The starting design is an antibody Fv set against surface loops of the beta subunit of a C-deglycosylation enzyme from Micrococcales.

Target sequence: MLASQIIEPGTLVATNDRVSVSVRMPWYRSLPLSSLTGIALSIDGVDVPRESITWKTTDGGSYLLDELAPRHDKWWFVLDSARIEGDLPDLPHGTEYEVHVHIGLHIPYLPVGEGFITIEEQDKKTMEMQMAL

Starting design: VH: QVQLVQSGAEVKKPGSSVKVSCKASGYTFTYNLTHWVRQAPGQGLEWMGWILPNYGIPQYNEKFKGRVTITADKSTSTAYMELSSLRSEDTAVYYCARDENDVMYWGQGTTVTVSS VL: DIQMTQSPSSLSASVGDRVTITCKASQNVGFTLAWYQQKPGKAPKSLISSASNLNSGVPSRFSGSGSGTDFTLTISSLQPEDFATYFCQQDYSFRWTFGQGTKVEIK

The two are predicted to dock like this:
């Protein structure tokens, strides 16, 4: 199952009032960023506000969730990590937290009606919070 | 290791049909695309279509004008490609291939010879 | 359909040579380009995915570069086992098209 391999262990980072974690593609192939839907992040059951979430790519791109839909030209490659970052009050580093990630994907080559087949995946991992330098 | 094993070589007459099988071993392939690609003697690679076995949804190259049918039987981990109304130019090696993490794993190929 | 054009169609080279093969797409395909190696009588083998990602088990002398419409496969020091035909392939449209192939022959 790809769900248990979404969150990369040891990648939970806090910087000021923001938190971030690295994620891997929960599909067997690379997809454009426009495929991303249903993205959610919570830490110890506290939801990161959706409007604060940014999707960050390895090439230095940073996208608000509402900016993803037109991005057919940018891709999340299966060998690349992405970072999900958003607002959360400062938390003590070195303390373990339960990270819960939900990622939805429209599968652009599988149309159904006027939309696409959508895959919903989630993962939970407990790890230490690290501070960014 | 992913392994795709295809059915044996076929000799067919023009106007008939051929159905080539491709069995995956060592895992389920319900979410991975299975592609069909052919290669005529001395020629390049030509994509025929794919199927997503879990949903039974195929996509086809329009060149074949409805002559190709791609199916899958997930209970046996086997994909099928049927090409009808065979012509001499359909003589080729037919490959199945599995897309896994953007890497393609290929079957050994099935030679189909169409001759009168 | 997206046309893929390779250059050259064939080349002759010696062991140890640096070999460069190019692939041009008829429209922007971003980074969604793969390279394959095929030896006579064998199925193609994946070398590179996503324009530059070297697949597992592929020697580090192989590299890929480019984006958009112009892509390059490079073999930094040709070895005897590298004499083969090489194909590029786009997956941007989810309807595969292949380049016509580049045959690398021993000089």
């Amino acid at each position: 199952m790809l769900a248990s391999q979404i969150i990369e262990p040891g990648t939970l980072v806090a910087t000021n009032d923001r938190v971030s974690v690295s994620v891997r593609m929960p599909w067997y192939r690379s997809l454009p960023l426009s495929s991303l839907t249903g993205i959610a992040l919570s830490i110890d059951g506290v939801d990161v506000p959706r409007e604060s979430i940014t999707w960050k790519t390895t090439d230095g791109g940073s996208y608000l969730l509402d900016e993803l839909a037109p991005r057919h030209d940018k891709w999340w490659f299966v060998l690349d990590s992405a970072r999900i970052e958003g607002d959360l009050p400062d938390l003590p580093h070195g303390t373990e937290y339960e990270v819960h990630v939900h990622i939805g994907l429209h599968i652009p080559y599988l149309p159904v009606g006027e939309g696409f087949i959508t895959i919903e995946e989630q993962d939970k991992k407990t790890m230490e919070m690290q501070m960014a330098l | 290791q992913v392994q795709l094993v295809q059915s044996g070589a076929e000799v067919k007459k023009p106007g008939s049909s051929v159905k080539v099988s491709c069995k995956a071993s060592g895992y389920t392939f319900t979410y991975n695309l299975t592609h069909w690609v052919r290669q005529a003697p001395g020629q390049g690679l030509e994509w025929m279509g794919w199927i997503l076995p879990n949903y039974g949804i195929p996509q086809y190259n329009e060149k074949f004008k409805g002559r190709v049918t791609i199916t899958a039987d997930k209970s046996t981990s086997t994909a099928y490609m049927e090409l009808s109304s065979l012509r001499s130019e359909d003589t080729a090696v037919y490959y199945c291939a599995r897309d896994e993490n953007d890497v393609m794993y290929w079957g050994q190929g099935t030679t189909v010879t169409v001759s009168s | 359909d997206i046309q893929m054009t390779q250059s050259p169609s064939s080349l002759s080279a010696s062991v140890g040579d640096r070999v460069t093969i190019t692939c041009k797409a008829s429209q922007n395909v971003g980074f969604t380009l793969a390279w394959y190696q095929q030896k006579p009588g064998k199925a193609p083998k994946s070398l590179i995915s996503s324009a530059s990602n070297l697949n597992s088990g592929v020697p580090s002398r192989f590299s890929g570069s480019g984006s958009g419409t112009d892509f390059t496969l490079t073999i930094s020091s040709l070895q005897p086992e590298d004499f083969a035909t090489y194909f590029c392939q786009q997956d941007y449209s989810f309807r595969w098209t292949f380049g016509q192939g580049t045959k690398v022959e021993i000089k």

Numbering runs sequentially along each chain. VH lies over target Y28, Y109 and L110, VL covers target W75 and F77, and both chains offer an aspartate to target R29. All structures and binding outcomes here are computed, and none has been tested experimentally.

What does VL N53R do in CDR-L2? This candidate scores above the start and becomes the working design. The asparagine only grazed target L79, whereas arginine lies along it and forms a salt bridge with target D80. Its length and charge seem to suit this hydrophobic patch with an acid alongside.

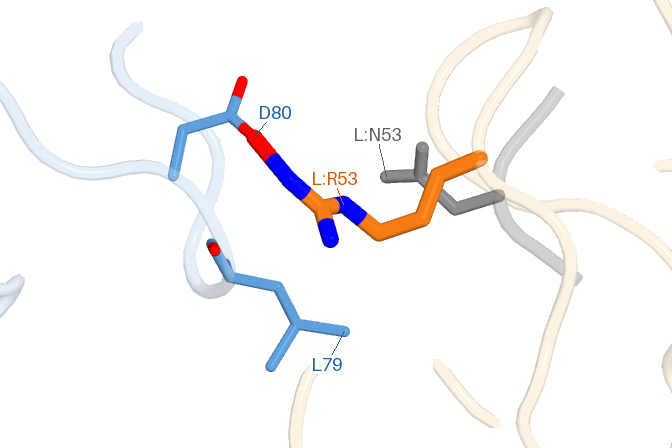
VL N53R beside target L79 and D80, with the old side chain gray, the new one orange and target residues blue. Throughout, dashed lines are the polar contacts of just the one model drawn; some don't hold up in repeat predictions, and the text doesn't count them.

How does VH D99Y/VL Y92R fare in the two CDR3 loops? It is predicted to bind worse. VH Y99 presses against target Y28 and R29, which the aspartate hardly reaches in the working design, but VL R92 gives up the tyrosine's contact with target W75. The pose shifts, and either replacement could be responsible.

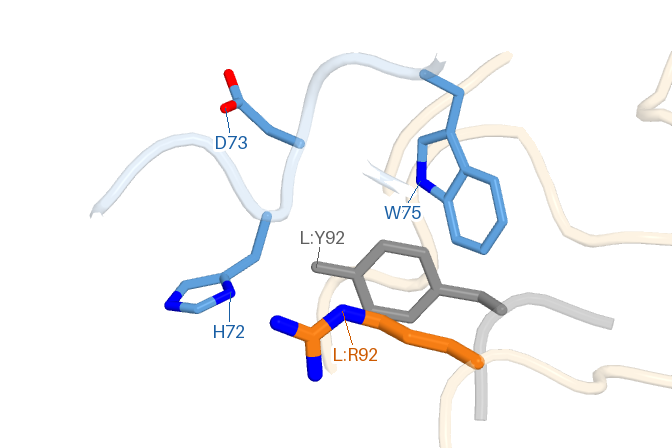
VL Y92R with target H72, D73 and W75.

And VH Y31T/VL Y92L? The pair scores below the working design. In CDR-H1, threonine only brushes target Y28, where tyrosine rested, and VL L92 has no stable hold on target W75. Both replacements remove a ring, so their effects are hard to separate.

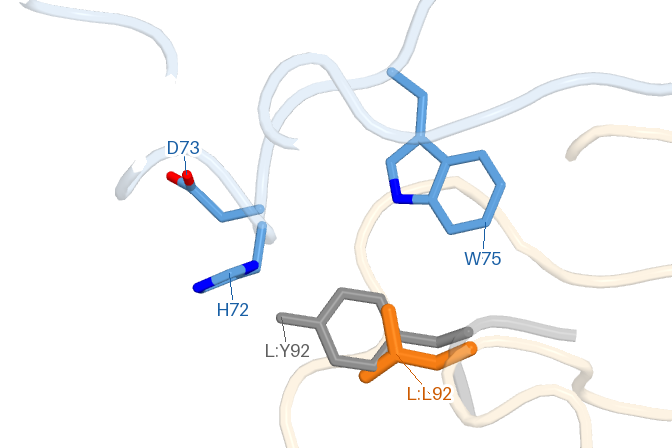
VL Y92L near target H72, D73 and W75.

What about VH D99Y/VL R53M? This is computed to be unfavorable. Methionine still touches target L79 but cannot form the salt bridge to target D80. VH Y99 meets target Y28, and the pose moves, as in the earlier candidate with that tyrosine.

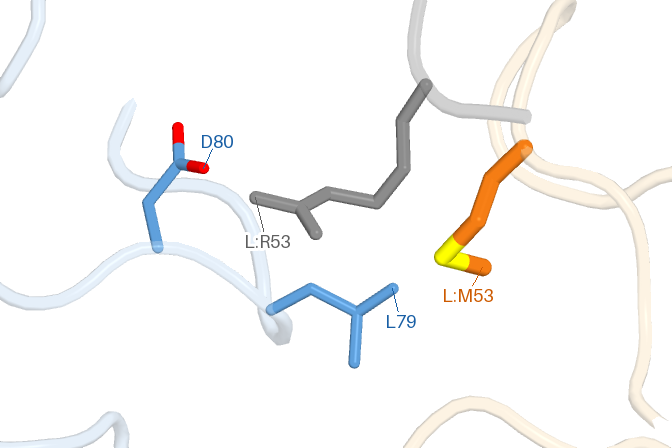
VL R53M with target L79 and D80.

What happens with VL Y92L alone? The candidate is predicted to bind worse. Leucine scarcely reaches target W75, suggesting that a branched aliphatic chain cannot stand in for a flat ring against this tryptophan.

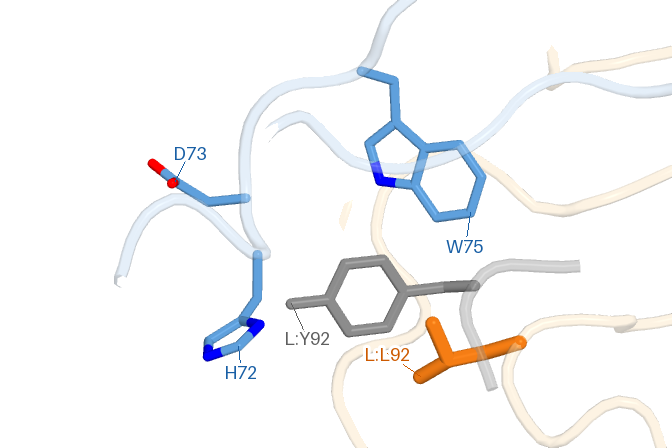
VL Y92L with target H72, D73 and W75.

How does VH Y55F do in CDR-H2? It scores level with the working design and is not kept. Either ring lies against target L110 and I117, so the hydroxyl appears to add little on this nonpolar surface.

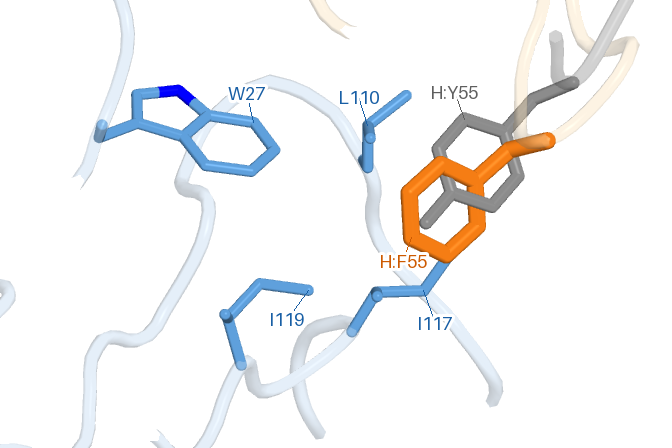
VH Y55F among target W27, L110, I117 and I119.

Where does VH N32T/VL Y92F land? It is computed to be favorable, and both replacements carry forward. VH T32 touches target Y28 as asparagine did, and VL F92 keeps a ring against target W75. The unchanged contacts explain neither the gain nor which replacement supplies it.

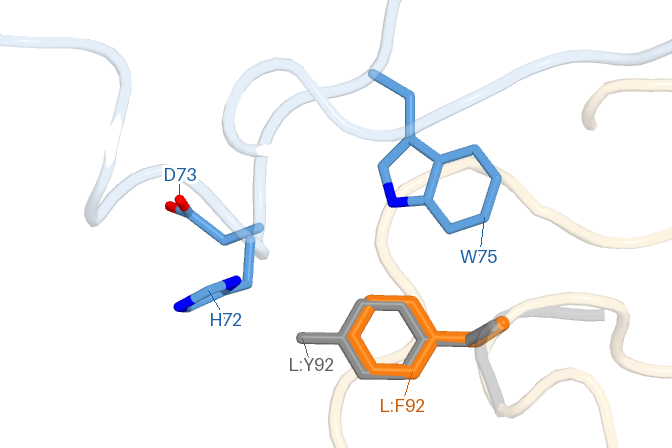
VL Y92F beside target H72, D73 and W75.

What comes of VL F92Q? It scores below the new working design. Glutamine hydrogen bonds to target W75 and the backbone of target H72, but those bonds apparently do not repay the lost aromatic packing.

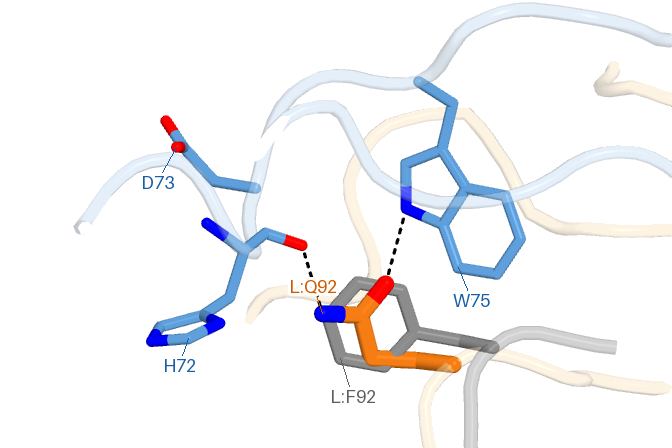
VL F92Q with target H72, D73 and W75.

And VL T32M, in CDR-L1? This candidate is predicted to bind better and becomes the working design. Threonine touched target W75, while the longer, flexible methionine spans W75 and F77, plausibly filling the space between the rings. Nearby, target R29 gains a salt bridge from VH D102 and contact with VL W96.

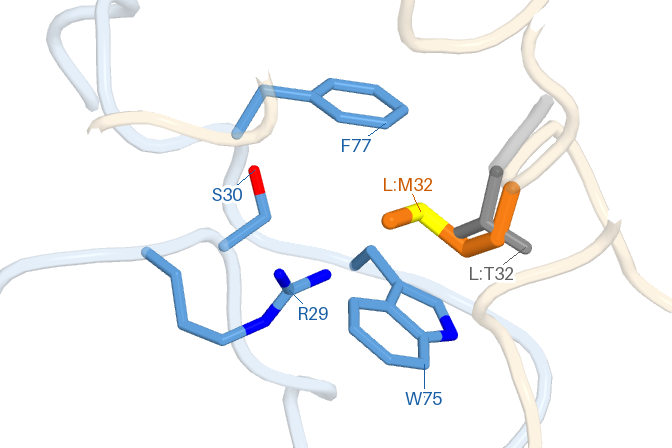
VL T32M among target R29, S30, W75 and F77.

What does VH D99V do? The replacement is computed to be unfavorable. In the current working design, the aspartate forms a salt bridge with target R29. Valine trades that for contact with target Y28 and the pose shifts, suggesting that the charge helps position the Fv.

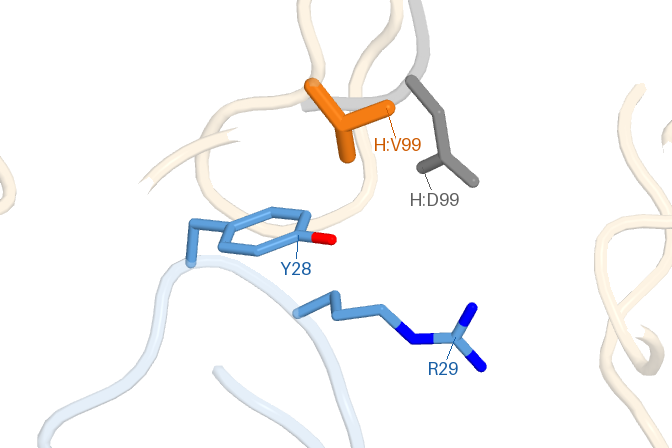
VH D99V with target Y28 and R29.

How about VH T32S/Y55F? Together they score below the working design. Serine, a methyl group short of threonine, nearly loses touch with target Y28, while VH F55 still meets target L110 and I117. Since Y55F was neutral in an earlier background, serine is the likelier cause.

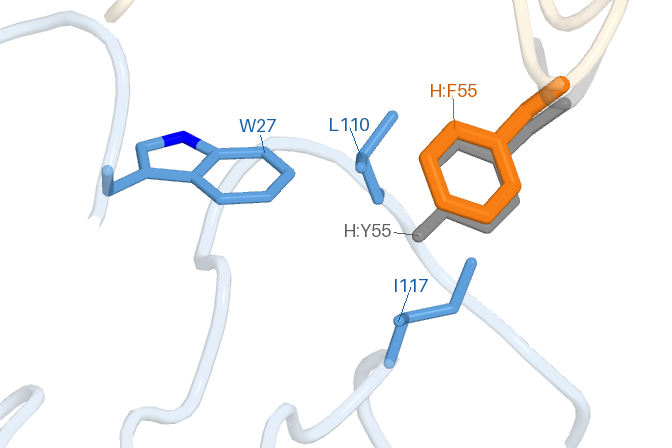
VH Y55F beside target W27, L110 and I117.

What follows from VL R53N/F94Y? The candidate is predicted to bind far worse. Asparagine abandons the arginine's contacts with target F77 and D80. In CDR-L3, tyrosine keeps the phenylalanine's contacts with target R29, P108 and Y109 but loses W75. The reversion undoes an earlier gain, though the added hydroxyl may cost something too.

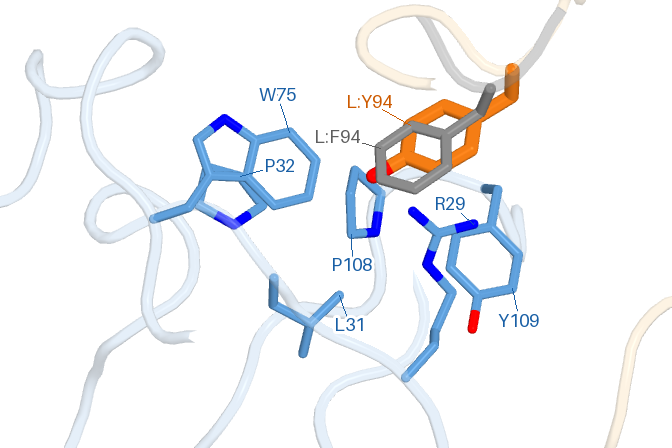
VL F94Y among target R29, L31, P32, W75, P108 and Y109.

How does VH D99T/VL F92Y compare? It scores far below the working design. Threonine touches target Y28 in place of the salt bridge to target R29, and the pose shifts, taking VH L33 and W50 off target Y109. VL Y92 still meets target W75, so suspicion falls mainly on the missing acid.

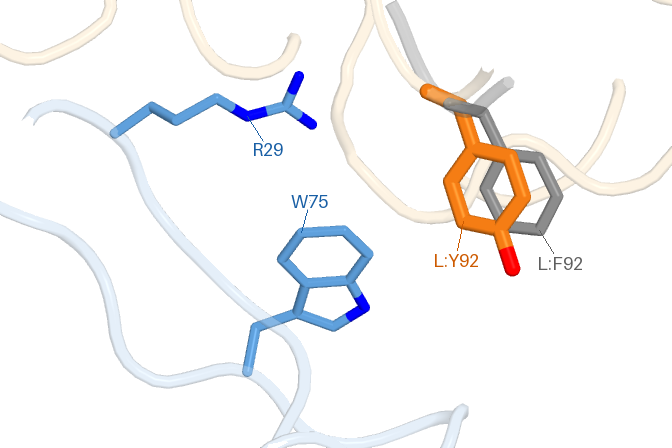
VL F92Y with target R29 and W75, the old binder laid onto the new pose.

What about VH N101L, in CDR-H3? It is computed to be unfavorable. Leucine preserves the backbone hydrogen bond to target Y28 and the contacts with target V78 and L79, and adds packing against Y28. However, target R29 loses its contacts with VH D102 and VL W96, which may outweigh the extra hydrophobic surface.

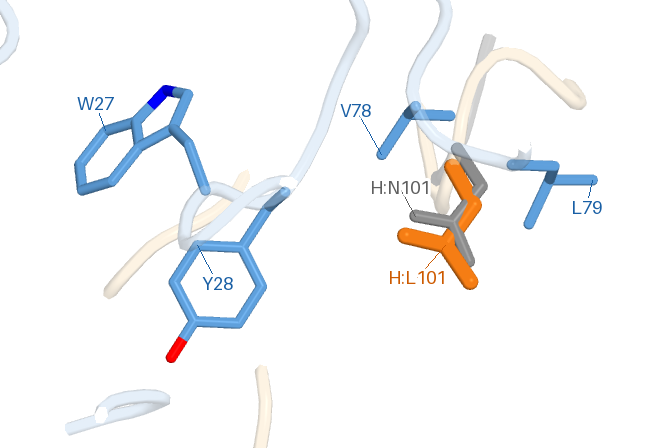
VH N101L among target W27, Y28, V78 and L79.

What is the effect of VH Y31K? The candidate is predicted to bind far worse. Lysine only skims target W27 and Y28, where tyrosine sat against Y28, and VH D102 loses its salt bridge to target R29. A flexible, charged chain seems a poor substitute for the ring.

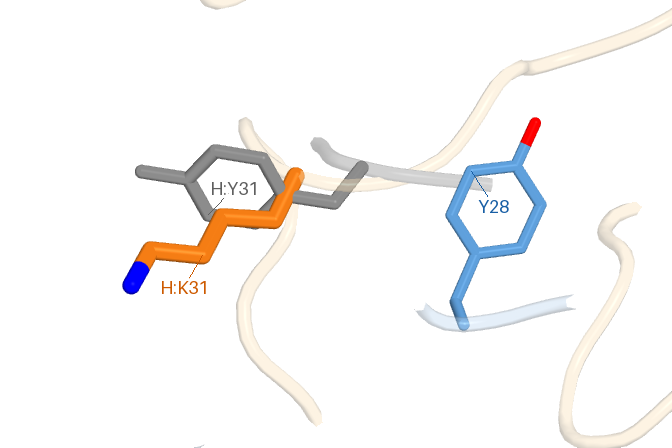
VH Y31K beside target Y28.

And VH T30K/VL F92Y? This scores about the same as the working design, which stays. Neither residue at VH 30 makes lasting contact with the target, and either ring at VL 92 meets target W75. Unless the effects cancel, both replacements are tolerated.

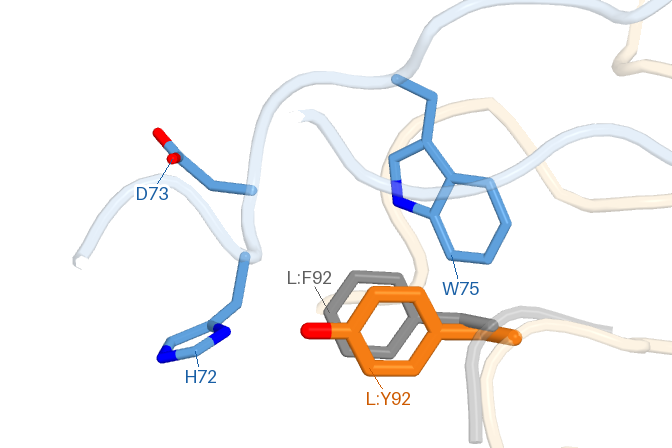
VL F92Y near target H72, D73 and W75.

How does VH T30K/D99V turn out? It is computed to be unfavorable. The lysine again stays clear of the target, while valine exchanges the salt bridge to target R29 for contact with target Y28. This echoes D99V alone, pointing to the lost charge.

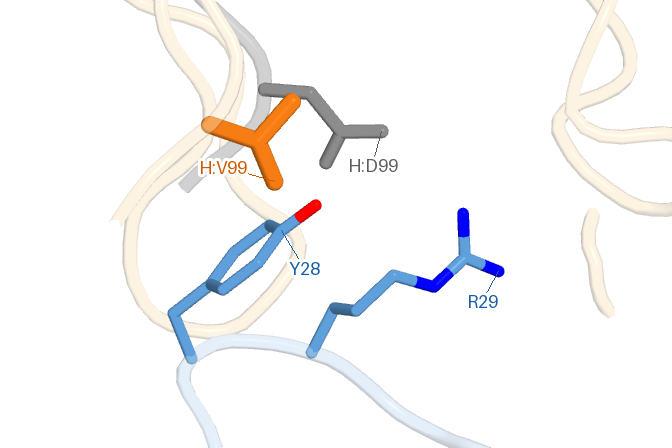
VH D99V beside target Y28 and R29.

The best design overall carries VH N32T and VL T32M/N53R/Y92F. It is predicted to bind far better than the start, with a confidently modelled interface.

Final design: VH: QVQLVQSGAEVKKPGSSVKVSCKASGYTFTYTLTHWVRQAPGQGLEWMGWILPNYGIPQYNEKFKGRVTITADKSTSTAYMELSSLRSEDTAVYYCARDENDVMYWGQGTTVTVSS VL: DIQMTQSPSSLSASVGDRVTITCKASQNVGFMLAWYQQKPGKAPKSLISSASRLNSGVPSRFSGSGSGTDFTLTISSLQPEDFATYFCQQDFSFRWTFGQGTKVEIK

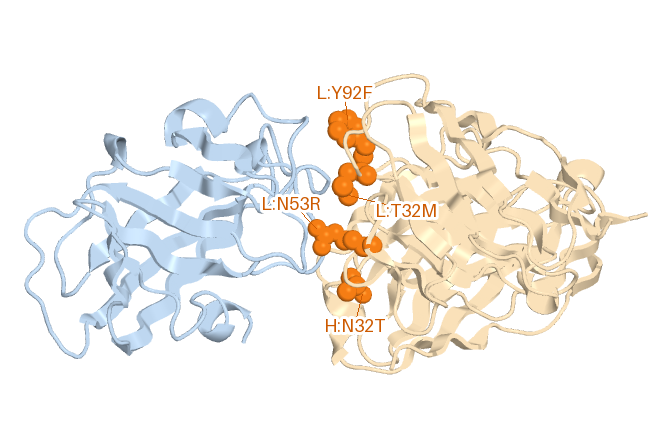
The final complex, with the target pale blue, the binder pale orange and side chains that differ from the start as orange spheres.

For this target, the predictions favor acids around R29 and close packing against its aromatic residues. VH D99, VH D102 and VL D91 pair with target R29, while VL F94 and W96 flank it. Target W75 and F77 suit methionine at VL 32, and W75 suits phenylalanine or tyrosine at VL 92. Arginine at VL 53 reaches target D80. Target Y28 is served by tyrosine at VH 31, probably threonine at VH 32, and the backbone of VH N101. Either phenylalanine or tyrosine at VH 55 covers target L110 and I117.

The predictions argue against removing the acid at VH 99, the arginine at VL 53, or the rings at VH 31 and VL 92, and against leucine at VH 101. New hydrogen bonds or extra packing tend not to pay when they come at the expense of an aromatic contact or a salt bridge.